The target is Activator of Hsp90 ATPase homologue 1/2-like C-terminal domain-containing protein, from Gammaproteobacteria.

Target sequence: MENIHHHIVIESTPEKLFQAITSSEGLSSWWTKAEATQEIGENLSFFFGPQCDHKMEMELISLEANRKVVWQCVEGPWAEMGHFSFVIKEADRGAALSFTHEGWPEMGAFFGHCNCKWGLFLGLSLKSYLETGKGVPHPNEQNI

Starting minibinder: MTEALRREWDELLRALERLDPDDPEVARAMKRLREVLNLGEWSEFAQEAVLRMVARKIARVRAR

Modelled complex:
Amino acid sequence: MENIHHHIVIESTPEKLFQAITSSEGLSSWWTKAEATQEIGENLSFFFGPQCDHKMEMELISLEANRKVVWQCVEGPWAEMGHFSFVIKEADRGAALSFTHEGWPEMGAFFGHCNCKWGLFLGLSLKSYLETGKGVPHPNEQNI
Amino acid sequence: MTEALRREWDELLRALERLDPDDPEVARAMKRLREVLNLGEWSEFAQEAVLRMVARKIARVRAR
């Protein structure tokens, strides 16, 4: 089994980074339209497509304030794969985020494409959202 | 969906139709197979990956 991993440093606080990955407003500002939950075992909903008609669901597995968020895809193309993990640490000029998506059966074209898309959304969209107030969420992301 | 992926999709559907529809693994595999038709904007890469997962489920069910 293979993992996707990204590590970025953002000139913002751990608290703001945590809110960006756990709230509906945050997630909708850098990734895609989202309905978030703060309750372990409940599902976050994410909506894709030009009319928000393709729904994906993630179960909230773990939530540690300002430090860690873990999801499991329960509906969508990543269903039956492993956990998504967002780990936050303080850094000299902001916060560091370590992202992992576990449980990939192989490093094929789907793996490589998703690896690129996560780099785009985390390294450009999320970072810009937290540093300037403006991200580039779906459907306006760079086409790759 | 490419012609090759459509042929694979059709083969997996026929294989699932020969298995017990009340088996939870068969039901999940059928659900996943139908979902591939809704992945149009996601990519052919996602379509192919989901078809591989369905094929693995079928193999596991047959091995029991």
């Amino acid at each position: 089994m293979e993992n996707i991993h990204h590590h970025i440093v953002i000139e913002s606080t751990p608290e703001k980074l945590f809110q960006a990955i756990t709230s509906s407003e945050g997630l909708s500002s850098w990734w895609t339209k989202a309905e978030a939950t703060q309750e372990i075992g409940e599902n976050l909903s994410f909506f894709f497509g030009p009319q928000c008609d393709h729904k994906m669901e993630m179960e909230l597995i773990s939530l540690e304030a300002n430090r860690k968020v873990v999801w499991q895809c329960v509906e969508g193309p990543w269903a039956e794969m492993g956990h998504f993990s967002f780990v936050i640490k303080e850094a000299d000029r902001g916060a560091a985020l370590s992202f992992t998506h576990e449980g990939w059966p192989e490093m094929g074209a789907f793996f490589g494409h998703c690896n690129c898309k996560w780099g785009l959304f985390l390294g450009l969209s999320l970072k810009s959202y937290l540093e300037t107030g403006k991200g580039v969420p779906h459907p306006n992301e760079q086409n790759i | 969906m490419t012609e090759a992926l459509r042929r694979e999709w059709d083969e997996l559907l026929r294989a699932l139709e020969r298995l017990d529809p009340d088996d939870p693994e068969v039901a999940r595999a059928m659900k996943r197979l139908r979902e591939v038709l809704n992945l149009g904007e996601w990519s052919e890469f996602a379509q192919e990956a989901v078809l591989r997962m369905v094929a693995r489920k079928i193999a596991r069910v047959r091995a029991r």

All structures are predicted, and every binding outcome is computed from them rather than measured.

## Candidate 1: Arg56

The first mutation changes arginine 56 to tryptophan in binder helix 3. The starting design, the initial template, has no reliable placement on the target, so Arg56 has no assignable contacts. With tryptophan in place, predicted binding is reduced. The placement remains uncertain, and contacts cannot explain the decline.

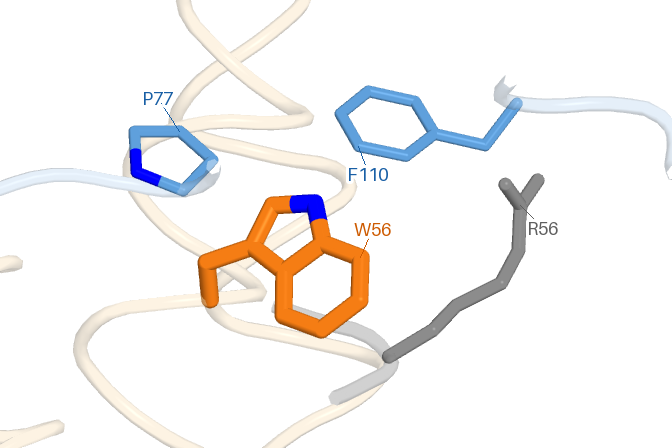
Arginine 56 to tryptophan near target Pro77 and Phe110, with the old binder overlaid on the new pose (old side chain gray, new orange, target residues blue). Dashes in these pictures mark polar contacts in a single prediction; a bond that most other predictions lack is treated as absent in the text.

## Candidate 2: Arg32

Arginine 32 to serine alters a helix 2 residue that likewise has no defined partner. Our model suggests that the mutation hinders recognition of the target. No dependable pose emerges to show why.

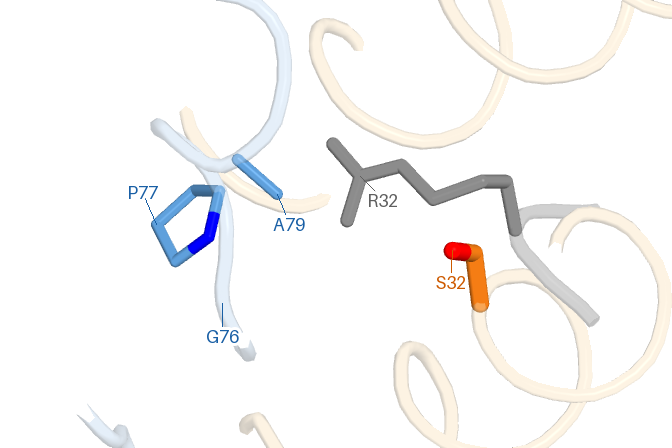
Arginine 32 to serine, with target Gly76, Pro77 and Ala79.

## Candidate 3: Glu35

Glutamate 35 to leucine removes a helix 2 charge whose contacts are also undefined. Provided this leucine is present, the binder's hold is expected to loosen. The complex is still unresolved, and the starting design remains the template.

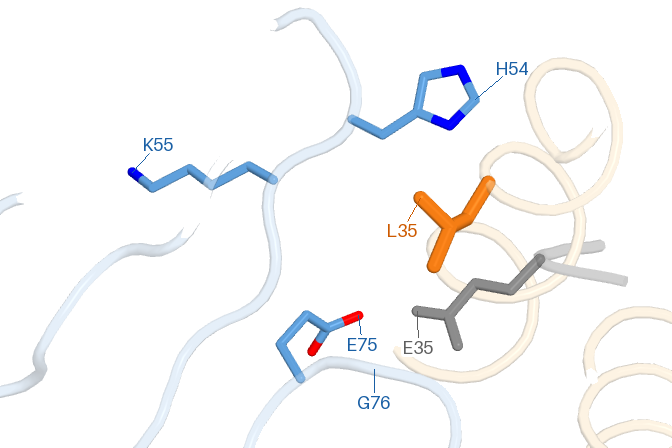
Glutamate 35 to leucine, with target His54, Lys55, Glu75 and Gly76.

## Candidate 4: Ser43 and Ala49

This candidate combines serine 43 to phenylalanine, in the loop before helix 3, with alanine 49 to phenylalanine, within that helix. Neither original residue has established contacts. With both applied, predicted binding is enhanced, and the candidate becomes the template.

The binder now adopts a defined pose, with Phe43 against target Phe48 and Phe49 against target Met81, Pro105, Glu106 and Phe110. The rings probably supply nonpolar surface that the small residues could not, although this comparison cannot separate their contributions.

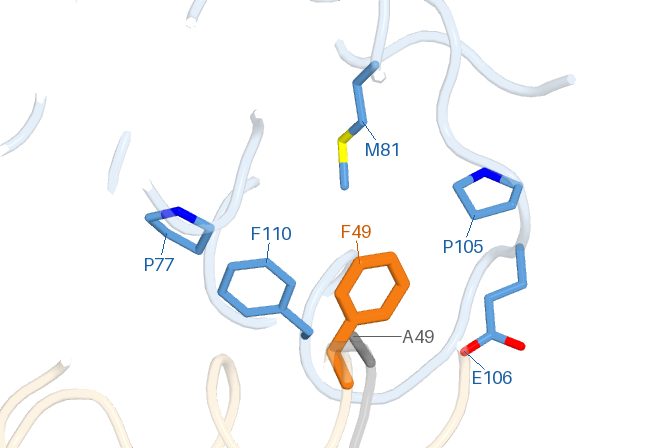
Alanine 49 to phenylalanine, with target Pro77, Met81, Pro105, Glu106 and Phe110.

## Candidate 5: Gly40

Glycine 40 to alanine adds a methyl group where the binder loop grazes target His54. Our model suggests that this hinders recognition. Ala40 rests against His54, and binder Glu35 no longer lies close to the like-charged target Glu75. Neither change explains the decline; the loop may need backbone angles that glycine adopts more easily.

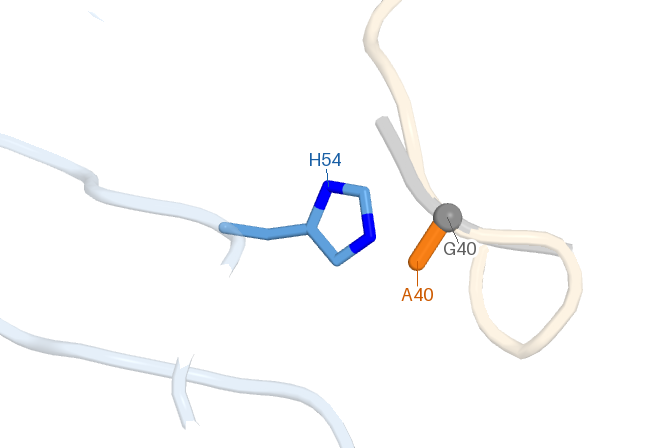
Glycine 40 to alanine beside target His54.

## Candidate 6: Leu39

Leucine 39 to glycine removes a loop side chain that lies against target Pro77. With glycine present, the binder's hold is expected to loosen greatly. The binder can no longer be placed reliably, plausibly because the leucine's nonpolar contact anchors the loop.

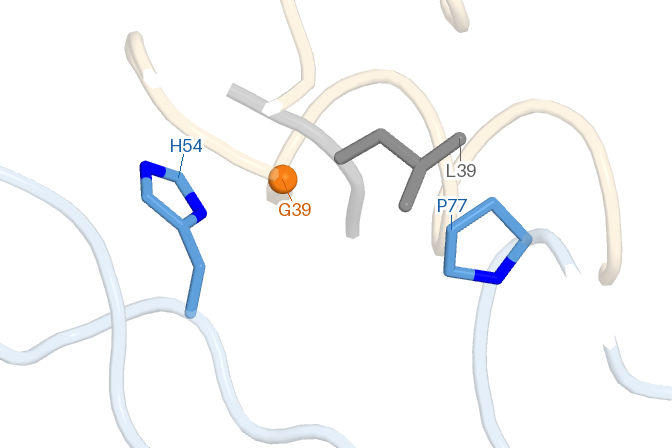
Leucine 39 to glycine, with target His54 and Pro77.

## Candidate 7: Phe49

Phenylalanine 49 to valine shrinks the helix 3 residue that meets target Met81, Pro105, Glu106 and Phe110. With this mutation applied, predicted binding is sharply reduced. The defined pose disappears even though binder Phe43 remains, suggesting that valine is too short to span an important patch.

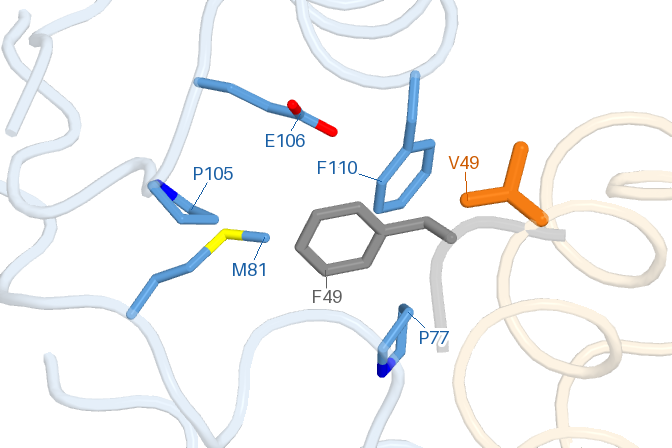
Phenylalanine 49 to valine, with target Pro77, Met81, Pro105, Glu106 and Phe110.

## Candidate 8: Glu35

Glutamate 35 to proline replaces the helix 2 acid that sits near target Glu75. Our model suggests that this severely hinders recognition. No credible pose remains. Proline lacks a backbone amide hydrogen and probably distorts the helix, outweighing any relief of charge repulsion.

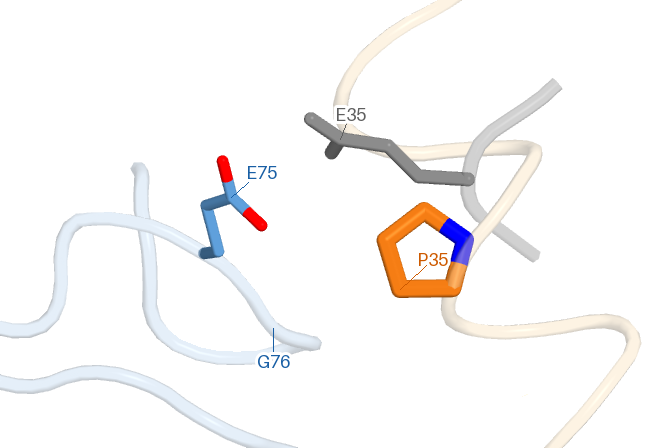
Glutamate 35 to proline, with target Glu75 and Gly76.

## Candidate 9: Arg28

Arginine 28 to lysine affects a helix 2 position with no persistent target contact in the template. With lysine present, the binder's hold is expected to stay about the same. Lysine also finds no lasting partner and preserves the charge, which may explain the tolerance. The template keeps arginine.

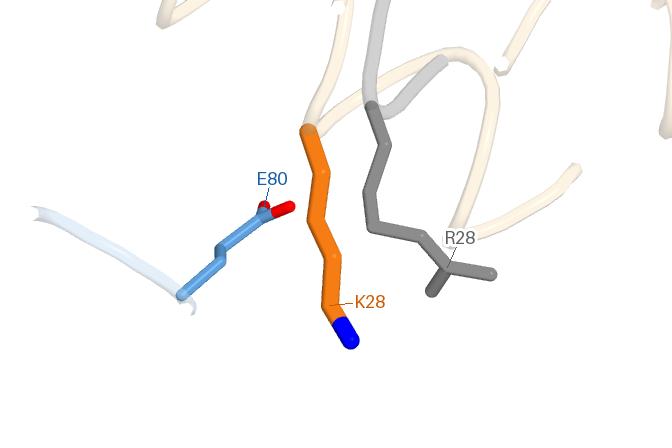
Arginine 28 to lysine, with target Glu80.

## Candidate 10: Glu35

Glutamate 35 to methionine again removes the negative charge near target Glu75. With this mutation applied, predicted binding is greatly enhanced, and the candidate becomes the template.

Met35 settles against target Gly76. Elsewhere, binder Trp42 gains contact with target Pro50, binder Val50 meets target Pro77, and binder Lys57 forms a salt bridge with target Glu80. Binder Arg32 loses its hydrogen bond to the Gly76 backbone, and Phe43 leaves target Phe48.

A flexible, helix-compatible side chain probably replaces repulsion with packing. Charge removal alone seems insufficient, since proline and leucine both fare worse than their templates, although leucine is tested only in the starting design.

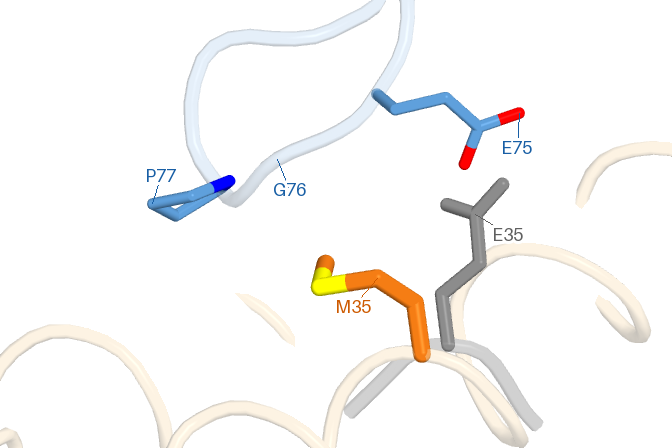
Glutamate 35 to methionine, with target Glu75, Gly76 and Pro77.

## Candidate 11: Leu39

Leucine 39 to histidine puts a polar ring at the loop position touching target Pro77. Our model suggests that this strongly hinders recognition. As with glycine, the placement becomes uncertain, so the site appears to need leucine's shape and nonpolar character.

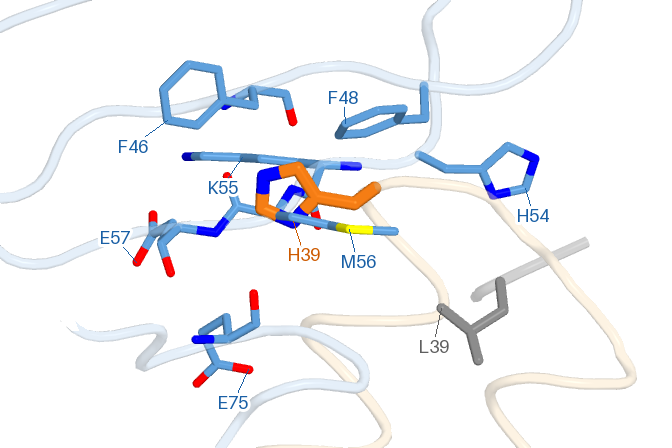
Leucine 39 to histidine, overlaid on the earlier design's pose, with target residues including Phe48, His54, Met56 and Glu75.

## Candidate 12: Phe49

Phenylalanine 49 to isoleucine replaces the ring contacting target Met81, Pro105, Glu106 and Phe110. Provided isoleucine is present, the binder's hold is expected to loosen markedly. The pose is lost, as with valine. Hydrophobicity alone seems inadequate: both β-branched residues lack the ring's reach and flat face.

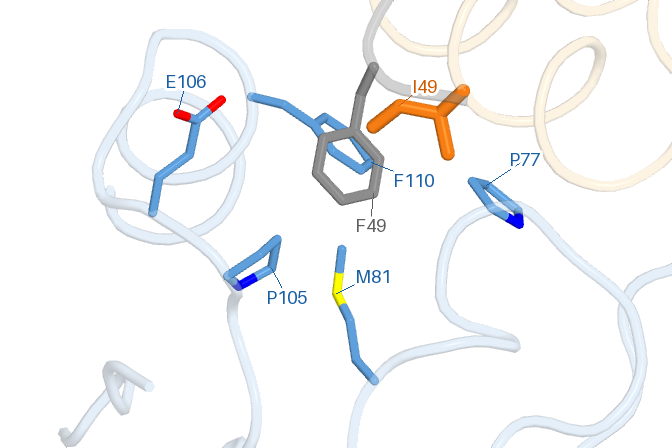
Phenylalanine 49 to isoleucine, with target Pro77, Met81, Pro105, Glu106 and Phe110.

## Candidate 13: Arg56

Arginine 56 to valine changes a helix 3 residue that now forms a salt bridge with target Glu106. With valine in place, predicted binding is reduced.

Val56 makes no consistent target contact. Binder Lys31 meets target Glu75, but binder Glu25 approaches the like-charged target Glu80, and Leu39 leaves target Pro77. The salt bridge may therefore help orient the whole binder.

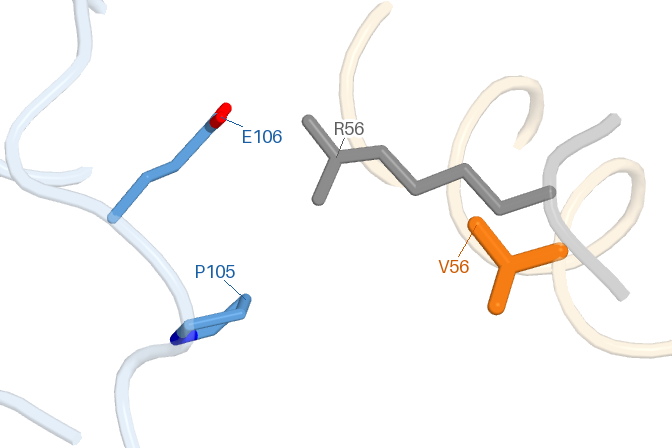
Arginine 56 to valine, with target Pro105 and Glu106.

## Candidate 14: Phe43

Phenylalanine 43 to tryptophan enlarges the loop aromatic, which now rests on target Met56 and Phe110. Our model suggests that this has little effect on recognition. Trp43 keeps Met56 and exchanges Phe110 for target Pro77 and Trp78, apparently an even trade. The template retains phenylalanine.

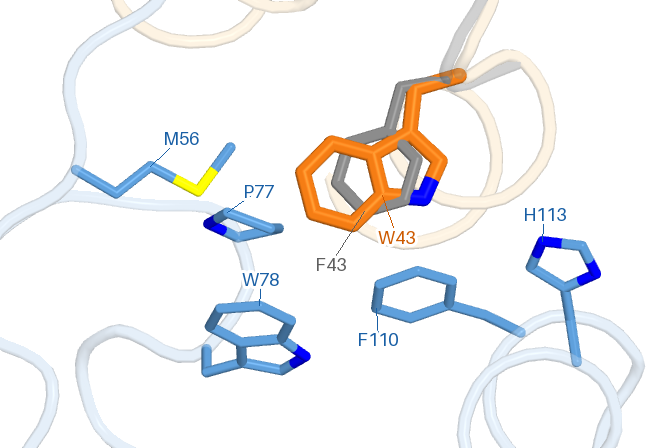
Phenylalanine 43 to tryptophan, with target Met56, Pro77, Trp78, Phe110 and His113.

## Candidate 15: Asn38

Asparagine 38 to arginine alters a helix 2 residue whose backbone hydrogen-bonds to target His54. With arginine present, the binder's hold is expected to remain much as it is. The backbone bond persists, and Arg38 adds a salt bridge to target Glu75. The cost of desolvating and ordering arginine may offset that gain. The mutation is not carried forward.

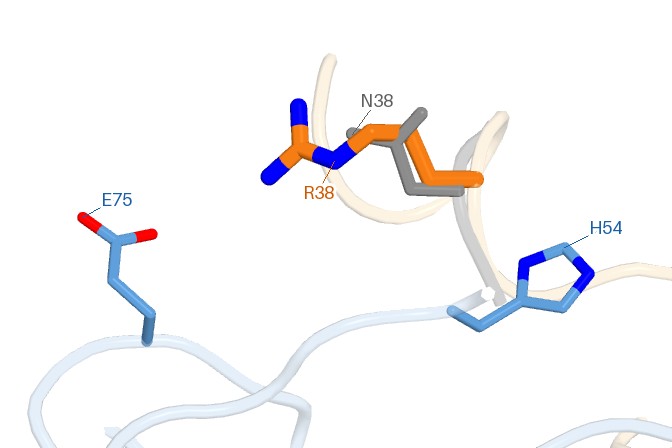
Asparagine 38 to arginine, with target His54 and Glu75.

## Candidate 16: Phe45

Phenylalanine 45 to leucine replaces a helix 3 ring touching target Ala109, Phe110 and His113. With this mutation applied, predicted binding is enhanced, and the candidate becomes the template. Leu45 touches only His113, so its contacts do not explain the gain. The smaller residue may fit more easily against the target helix or stabilize its own.

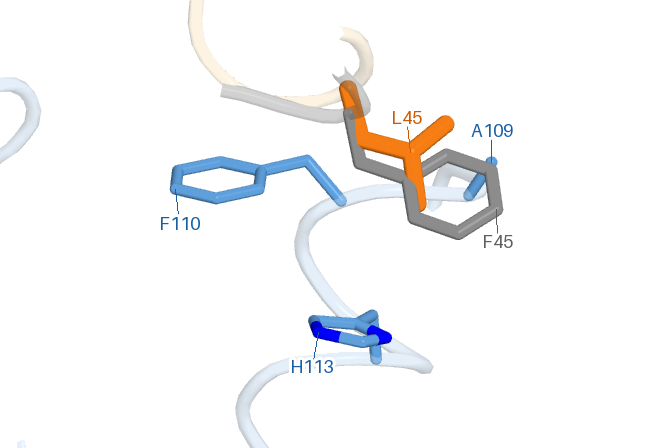
Phenylalanine 45 to leucine, with target Ala109, Phe110 and His113.

## Final design and target preferences

Candidate 16 is the best design overall, with predicted binding far better than at the start and a confidently modelled interface. It carries glutamate 35 to methionine, serine 43 to phenylalanine, phenylalanine 45 to leucine and alanine 49 to phenylalanine.

Final sequence: MTEALRREWDELLRALERLDPDDPEVARAMKRLRMVLNLGEWFELAQEFVLRMVARKIARVRAR

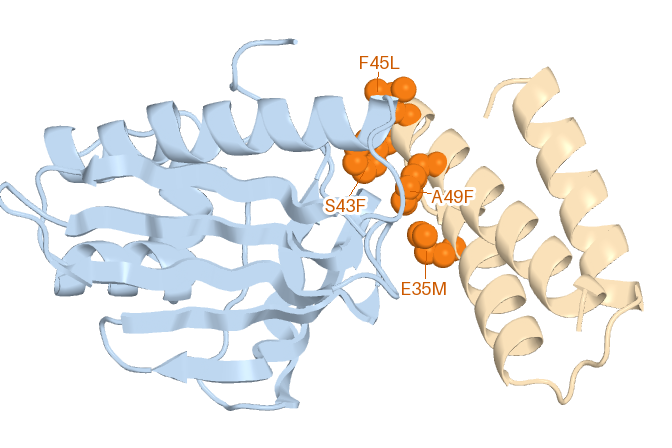
The final complex, with the target pale blue, the binder pale orange and side chains that differ from the start as orange spheres.

The predictions favor a nonpolar interface core, with binder Phe49 against target Met81, Trp104, Pro105, Glu106 and Phe110, and binder Leu39 against target Pro77. They prefer methionine at binder position 35, glycine at 40 and leucine at 45, while 43 accepts phenylalanine or tryptophan. Binder Trp42, Ala46, Val50 and Met53 extend the packing but are untested.

Around this core, the predictions favor positive residues facing the target's acids. Binder Arg52 and Arg56 pair with target Glu106, and binder Lys57 with target Glu80, although of these only Arg56 is tested. An extra salt bridge from position 38 brings no clear predicted benefit.

The binder features to avoid are β-branched residues at 49, glycine or histidine at 39, proline or glutamate at 35, alanine at 40, and loss of the arginine at 56.